# A nanobody against a dinitrogenase iron-molybdenum cofactor biosynthesis domain

The target was a dinitrogenase iron-molybdenum cofactor biosynthesis domain-containing protein from Bacteroidia, and the sequence used may represent a single domain of it. The site comprised a helix of mixed acidic and hydrophobic residues, together with neighbouring strands, a loop and other helical segments.

Target sequence: MIIAIAANKNNLKALVDPHFGKCNWFCLYDTETHQNSFIENPASQNQENAGCDAAELLLVENISMAVAGRFGSKVVDVFRKNNIQMVIPEIQQTLSEIINHIK

Starting nanobody (VHH): QVQLVESGGGSVQAGGSLRLSCAASGKPNTIFRMGWFRQAPGKEREGVAALYTRLDFAYYADSVKGRFTVSLDNAKNTVYLQMNSLKPEDTALYYCAAWVFRRGRGGGLRIYVYWGQGTQVTVSA

Folding the sequences together gives this model.
Amino acid sequence: MIIAIAANKNNLKALVDPHFGKCNWFCLYDTETHQNSFIENPASQNQENAGCDAAELLLVENISMAVAGRFGSKVVDVFRKNNIQMVIPEIQQTLSEIINHIK
Amino acid sequence: QVQLVESGGGSVQAGGSLRLSCAASGKPNTIFRMGWFRQAPGKEREGVAALYTRLDFAYYADSVKGRFTVSLDNAKNTVYLQMNSLKPEDTALYYCAAWVFRRGRGGGLRIYVYWGQGTQVTVSA
Repeated sequence: MIIAIAANKNNLKALVDPHFGKCNWFCLYDTETHQNSFIENPASQNQENAGCDAAELLLVENISMAVAGRFGSKVVDVFRKNNIQMVIPEIQQTLSEIINHIK
Repeated sequence: QVQLVESGGGSVQAGGSLRLSCAASGKPNTIFRMGWFRQAPGKEREGVAALYTRLDFAYYADSVKGRFTVSLDNAKNTVYLQMNSLKPEDTALYYCAAWVFRRGRGGGLRIYVYWGQGTQVTVSA
């Protein structure tokens, strides 16, 4: 399965971004291959519907789970309708800490 | 590449209705959002209404809420704008827009916007 993790920077030492949709990067982690890649989030500068634009981006990437500090209500509705799990870490964590928790 | 063709514009008296259509061709399956903008003479182009093609979510400018409805026919790759209770201030050239994700050489996605040529709506008092 593919997990998207919101990030400000394109490296595994970055912290999970507090805002889904306005993060600069998504880390895509494949739980079967244990590989990750980074995609730039083109929605990050969108002043109006950044969350919905980012949700469409991640649907194109066929994700099963999204990790961020917060999700907007419209994004929650969209992800629930598409059977995408949303995870909000209880404490501030790095991308590598999230990935190590999953493996 | 996406091509957009608008239709349905015309003249109507205040209080009347019009329905605009915008048919997408080329590679319409890459479209993630479609919408309508308008521009009156001497004014800047403004957003009117838009919807996400897969998220089943639409949004509207405050000036048209309750009067205009945007909808999509995915089978025809066509977005519609039903305009009711039209006012003279709705007079403008109406443009269809489509937002597309395109994957770049580095594997990242970018957003491109394609525009139609516009269809005139004129509302007389």

Residues were numbered sequentially along each chain, without an antibody numbering scheme. CDR1, CDR2 and CDR3 denote the binder's variable loops. All structures and binding outcomes here were predictions, with no experimental measurements behind them. A script chose the edits, and each mutant was built from, and compared with, the best design so far.

## Positions in CDR2 and CDR1

F57D, in the binder's CDR2, scored below the starting design. It exchanged an aromatic ring for a short, negatively charged side chain. Neither version could be placed on the target with confidence, so no contact could account for the difference, and Phe57 stayed.

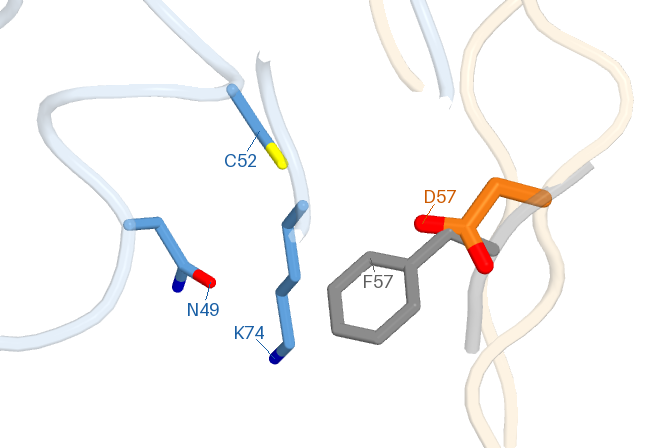
F57D, with the old side chain in gray, the new one in orange, and target residues Asn49, Cys52 and Lys74 in blue. The close-ups each come from a single predicted structure, whose polar contacts are dashed; only those that persist from model to model count as bonds in the text.

F57R was also inferior to the start by the score. This time the ring gave way to a long, positively charged side chain, and the binding geometry remained uncertain. Since both charges fared poorly, the position may have preferred an uncharged or aromatic residue.

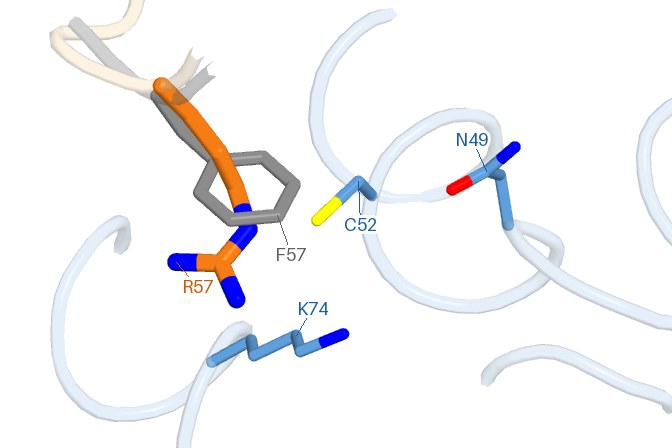
F57R, shown with target residues Asn49, Cys52 and Lys74.

R33I, in CDR1, was predicted to be harmful. The edit removed a positive charge and put a branched hydrocarbon in its place. With no reliable model of the complex before or after, the loss could not be traced to a particular interaction. The binder kept Arg33.

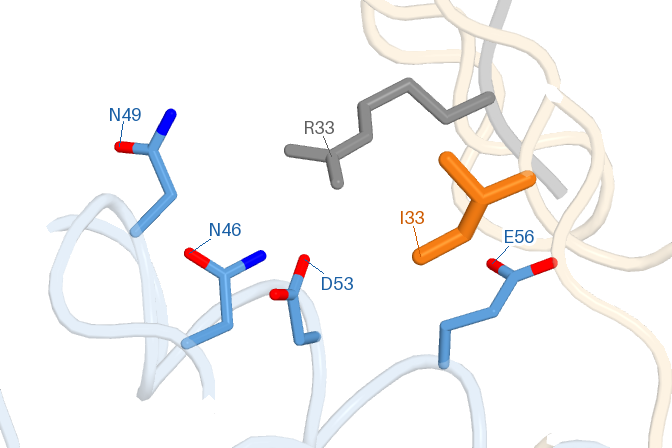
R33I, shown with target residues Asn46, Asn49, Asp53 and Glu56.

T53I, in CDR2, scored far above the start and became the best design so far. The nanobody now settled into a well-defined position, with its Ile53 making a backbone hydrogen bond to Glu56 on the target's acidic helix. That bond did not need an isoleucine side chain, so it did not fully explain the gain. Threonine and isoleucine both branch close to the backbone, but isoleucine is larger and lacks the hydroxyl, and it may have steadied the loop in a shape that suited the helix.

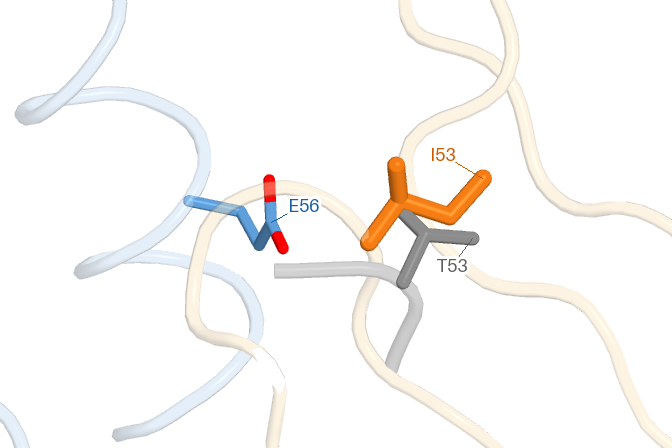
T53I, shown with target residue Glu56.

A58S, further along CDR2, scored about level with the best design so far and was not adopted. Neither alanine nor serine made a lasting contact with the target, so the added hydroxyl presumably had nothing to gain or disturb there.

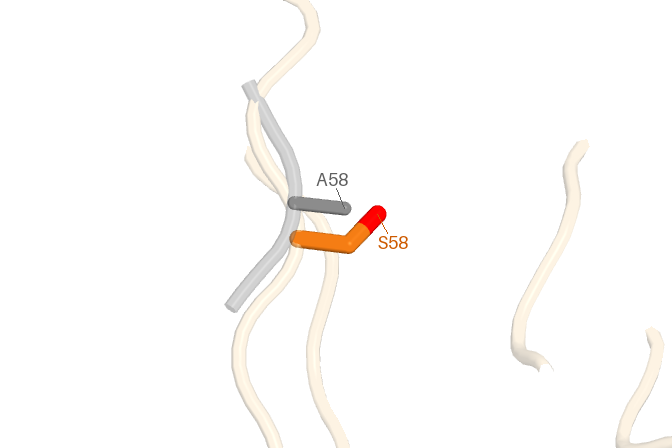
A58S, with no target residue near enough to be drawn.

## CDR3 by the strands, CDR1 and CDR2 by the helices

L109V, in CDR3, was predicted to bind better and was carried forward alongside T53I. The binder's Leu109 had rested against target Pro42 and Leu57. The shorter valine kept Pro42, gave up Leu57 and made a backbone hydrogen bond to target Glu40.

Elsewhere in the loop, binder Gly107 formed a hydrogen bond between its own backbone and that of target Glu40, and binder Arg103 gained a salt bridge with target Glu61. A plausible reading was that the smaller side chain let CDR3 lie closer to the target strand, where backbone groups could pair.

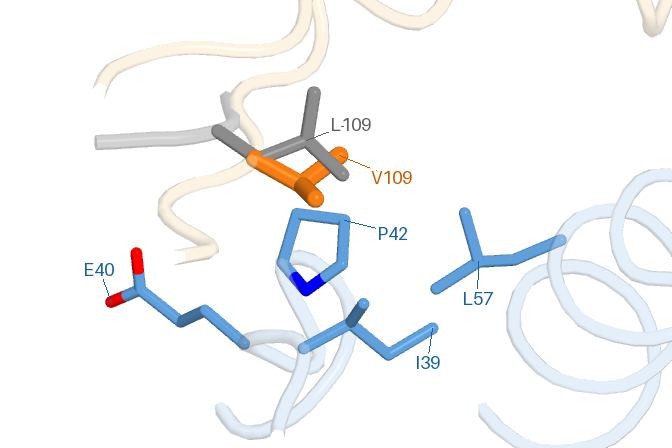
L109V, shown with target residues Ile39, Glu40, Pro42 and Leu57.

L55Y, in CDR2, scored far below the best design so far. Binder Leu55 had nestled among target Cys52, Ala55, Glu56, Leu59 and Val78, with a backbone hydrogen bond to Glu56. With tyrosine there, the complex could no longer be modelled reliably. This largely hydrophobic pocket probably had too little room for a rigid ring tipped with a hydroxyl.

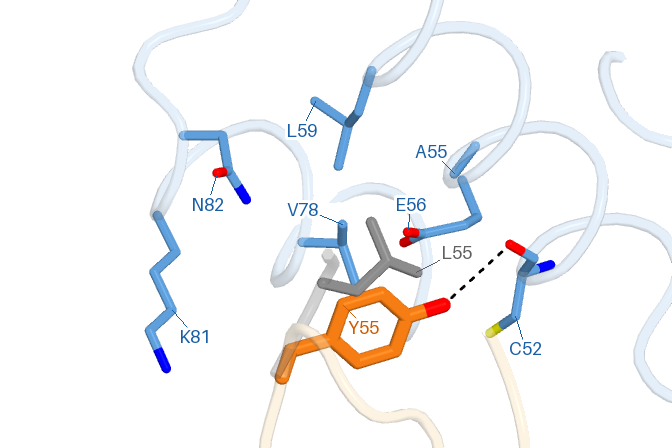
L55Y, shown with target residues Cys52, Ala55, Glu56, Leu59, Val78, Lys81 and Asn82.

I111Y, in CDR3, was predicted to bind far worse. Binder Ile111 had lain against target Pro42, whereas the mutant had no dependable placement on the target. Aromatic rings often stack well on proline, so the difficulty may have been fitting tyrosine's extra bulk into this part of the loop. Isoleucine was retained.

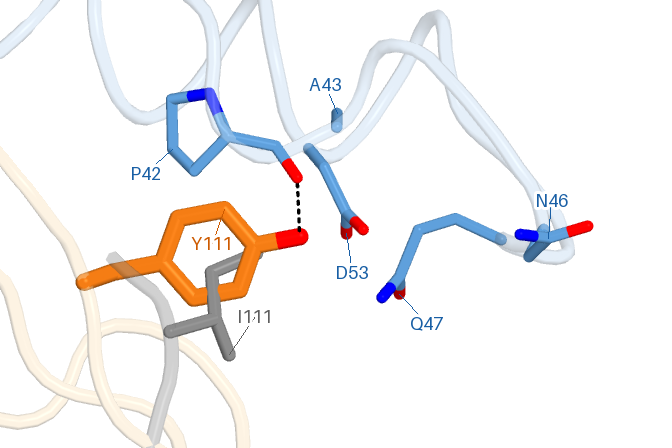
I111Y, shown with target residues Pro42, Ala43, Asn46, Gln47 and Asp53.

G108N, also in CDR3, was predicted to be harmless but brought no gain, and it was left out. Binder Gly108 had only grazed target Glu40, and asparagine made similarly faint contact with Glu40 and Trp25. The position appeared to have room for a side chain without offering this one a useful partner.

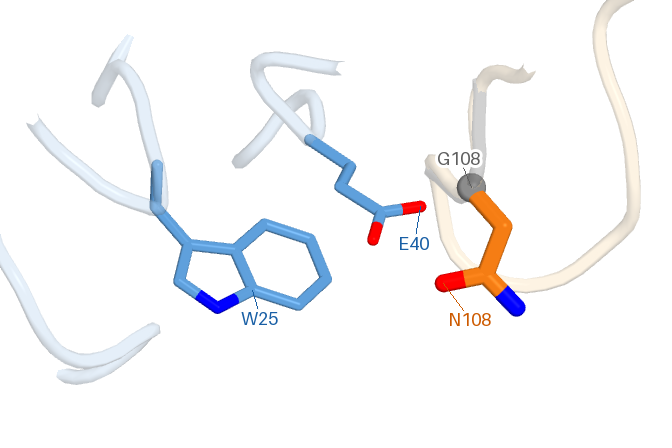
G108N, shown with target residues Trp25 and Glu40.

R33D was far inferior by the score. In the best design so far, binder Arg33 formed a salt bridge from CDR1 to target Asp53, and after the edit no trustworthy binding arrangement remained. Reversing the charge likely turned attraction into repulsion beside the acidic helix. The earlier decline with uncharged isoleucine was also consistent with a need for the positive charge, although it came before the interface was well defined.

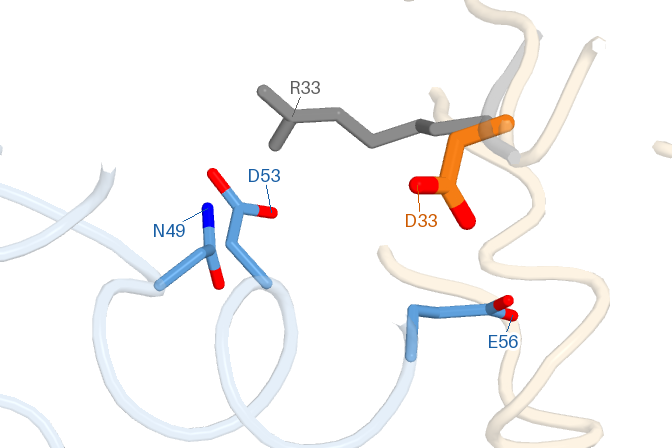
R33D, with the mutant overlaid on the earlier design's pose and target residues Asn49, Asp53 and Glu56 drawn.

L55I scored about the same as the best design so far, and leucine stayed. Binder Ile55 preserved the backbone hydrogen bond and still fitted against target Cys52, Ala55, Glu56 and Val78, though it no longer reached Leu59. A salt bridge between binder Asp56 and target Lys81 also disappeared at no evident cost. Set beside the tyrosine mutant, this suggested that the pocket accepted aliphatic side chains of leucine's size, with some freedom in their branching.

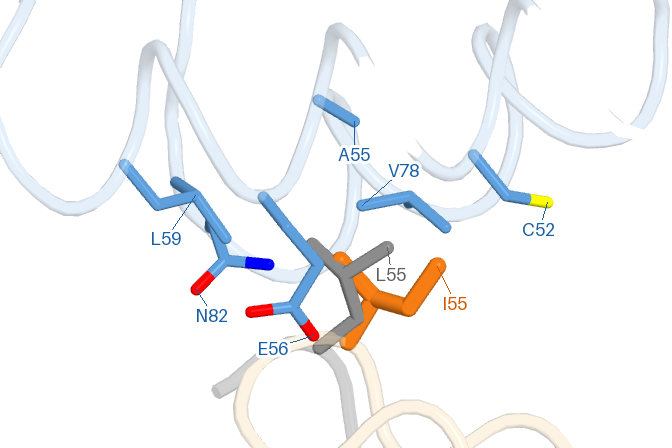
L55I, shown with target residues Cys52, Ala55, Glu56, Leu59, Val78 and Asn82.

## Along the CDR3 loop

G106W was predicted to be neutral and was not kept. Binder Gly106 had brushed target Trp25 and Phe38, and the much larger tryptophan made only glancing contact with Trp25. The new ring apparently found no surface to bury itself against, so its size added little.

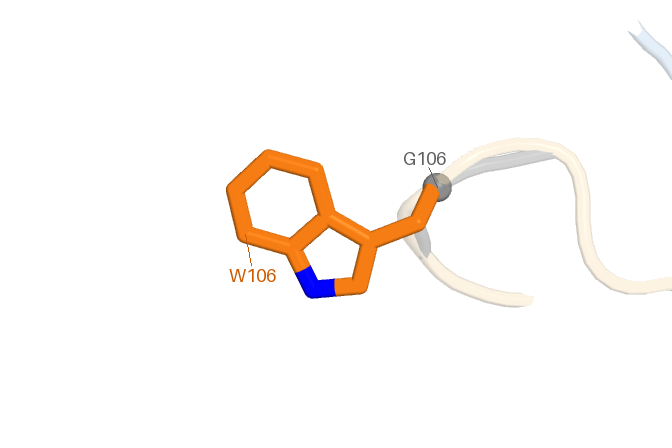
G106W, with no target residue close enough to appear.

F101I was predicted to be very harmful. Binder Phe101 had covered target Pro42, Glu56 and Leu57. Isoleucine kept the latter two and exchanged Pro42 for Val60, while binder Val109 picked up target Leu57.

The effects extended into CDR2, where binder Ile53 and Arg54 lost their backbone hydrogen bonds to target Glu56 and Arg54 stopped packing against it. The phenyl ring may therefore have helped seat the whole nanobody on the helix, a role that hydrophobicity alone did not fill.

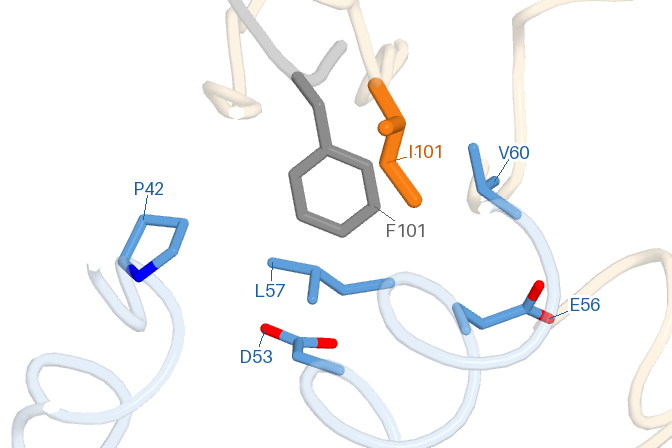
F101I, shown with target residues Pro42, Asp53, Glu56, Leu57 and Val60.

## The CDR2 and CDR3 sides of the interface

Y59L/G107F, pairing a CDR2 edit with one in CDR3, scored below the best design so far. Binder position 59 only skimmed target Asn49, whether as tyrosine or leucine. Binder Gly107 had shared a main-chain hydrogen bond with target Glu40, which phenylalanine reduced to a faint touch, and the salt bridge from binder Asp56 to target Lys81 was lost as well. Glycine permits backbone angles that other residues resist, which might have mattered for pairing with the strand, but neither edit was tested alone.

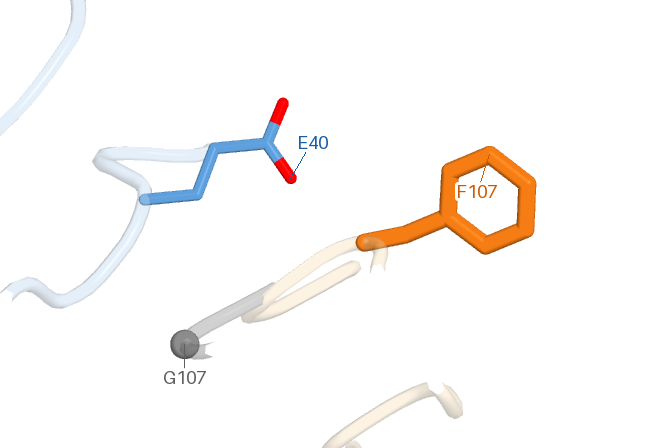
G107F, with the old binder overlaid on the new pose and target residue Glu40 drawn.

F57Y/G108R was superior by the score, and both edits joined the best design so far. Binder Tyr57 lay against target Cys52 and Lys74, just as phenylalanine had. Binder Arg108, like the glycine before it, made only marginal contact with target Glu40.

These contacts did not explain the gain, and neither edit could be credited separately. Tyrosine preserved the ring that the charged replacements at position 57 had removed, while arginine may have added some longer-range attraction to an acidic surface.

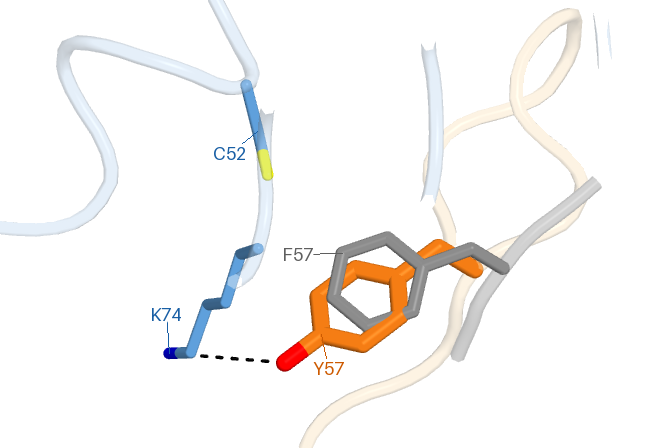
F57Y, shown with target residues Cys52 and Lys74.

D56E, in CDR2, was predicted to bind about equally well and was not carried forward. In this background, binder Asp56 had no persistent target contact, whereas the longer glutamate formed a salt bridge with target Lys81. Ion pairs at the edge of an interface often return little more than they cost in lost hydration and flexibility. That could also explain why L55I had shed a similar bridge without penalty.

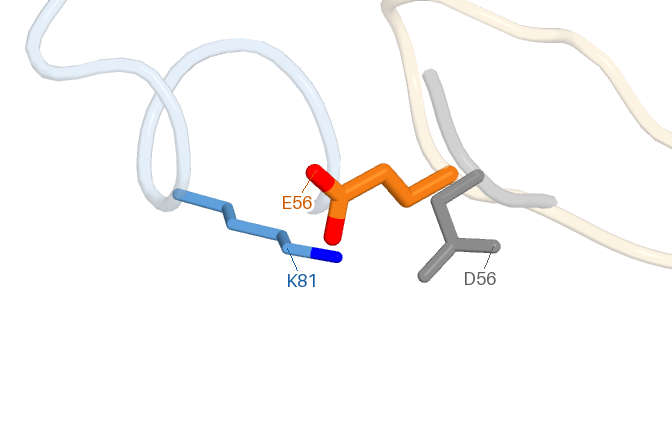
D56E, shown with target residue Lys81.

Y52K/R108K was predicted to bind worse. In CDR2, binder Tyr52 had pressed against target Cys52, Asp53 and Glu56 and hydrogen-bonded to Asp53. Lysine made a salt bridge with Asp53 and still met Glu56, but lost Cys52. In CDR3, binder Lys108 touched target Glu40 as lightly as arginine had.

The surrounding contacts shifted too. Binder Arg33 gained a salt bridge with target Glu56, and binder Phe101 reached target Val60. However, binder Phe32 came away from target Asp53, and binder Ile53 and Arg54 lost their backbone hydrogen bonds to target Glu56. The new charge pairs seemingly failed to make up for the lost packing and backbone bonds, although the two edits were not isolated.

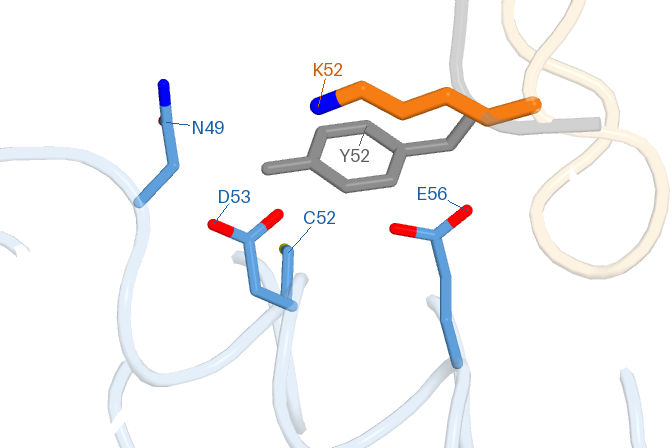
Y52K, shown with target residues Asn49, Cys52, Asp53 and Glu56.

V109Y, in CDR3, was inferior by the score and was dropped. Binder Val109 had sat against target Ile39 and Pro42, with a backbone hydrogen bond to Glu40. Tyrosine kept that packing, added target Leu57 and hydrogen-bonded to Glu61, but gave up the backbone bond. Binder Asp56, Tyr57 and Arg108 also gained packing against target Lys81, Val78 and Glu40, respectively.

Broader contact thus did not improve the prediction. Both leucine and tyrosine at this position reached target Leu57, lacked the bond to Glu40 and scored below valine, suggesting that a close approach to the strand mattered more than side-chain reach.

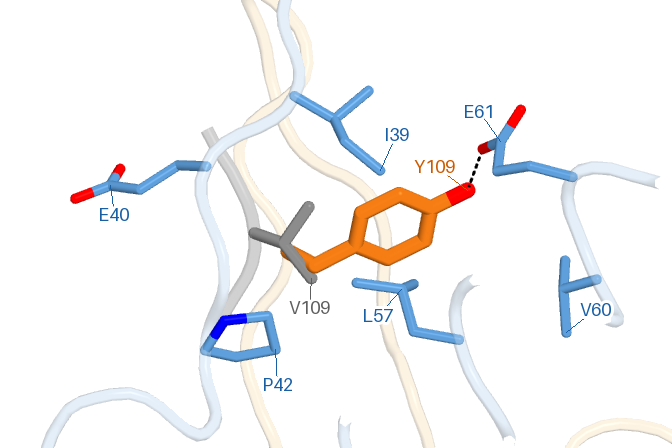
V109Y, shown with target residues Ile39, Glu40, Pro42, Leu57, Val60 and Glu61.

## The whole interface

The best design overall carried T53I/F57Y/G108R/L109V. It scored far above the start, and its interface was predicted with confidence.

Final sequence: QVQLVESGGGSVQAGGSLRLSCAASGKPNTIFRMGWFRQAPGKEREGVAALYIRLDYAYYADSVKGRFTVSLDNAKNTVYLQMNSLKPEDTALYYCAAWVFRRGRGGRVRIYVYWGQGTQVTVSA

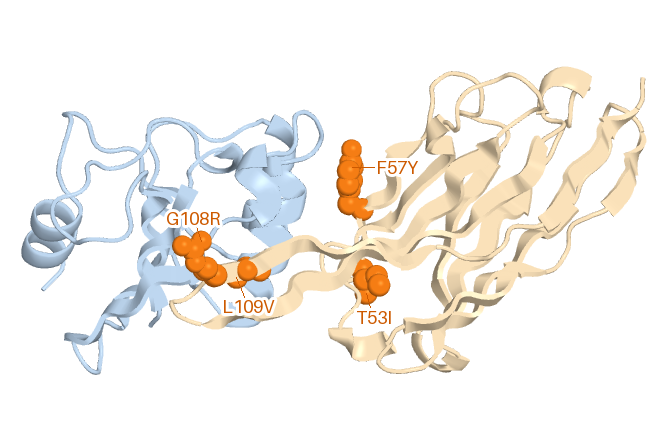
The whole final complex, with the target in pale blue, the binder in pale orange, and side chains that differ from the start as orange spheres.

Along the target's acidic helix, the predictions favored a positive charge at binder position 33, facing target Asp53, and a CDR2 shaped to hydrogen-bond to target Glu56 through the backbone of binder residues 53 to 55. Within that loop they favored isoleucine over threonine at 53, leucine or isoleucine at 55 for the hydrophobic pocket, and an aromatic ring at 57. The binder's Phe32, Tyr52 and Phe101 supplied further aromatic packing. The evidence for needing a ring was strongest at 101, came only from a paired edit at 52, and was absent at the untested position 32.

Near the target strand, the predictions favored compact valine at binder position 109, isoleucine at 111 and probably glycine at 107. These residues covered target Pro42 and made backbone bonds to Glu40, while binder Arg103 paired with target Glu61. Binder positions 56, 58, 106 and 108 tolerated the single edits tried.

The predictions argued against tyrosine at binder positions 55, 109 and 111, a charge at 57, loss of the ring at 101, and removal or reversal of the charge at 33. They also disfavored extra salt bridges or packing gained at the expense of the backbone hydrogen bonds to target Glu40 and Glu56.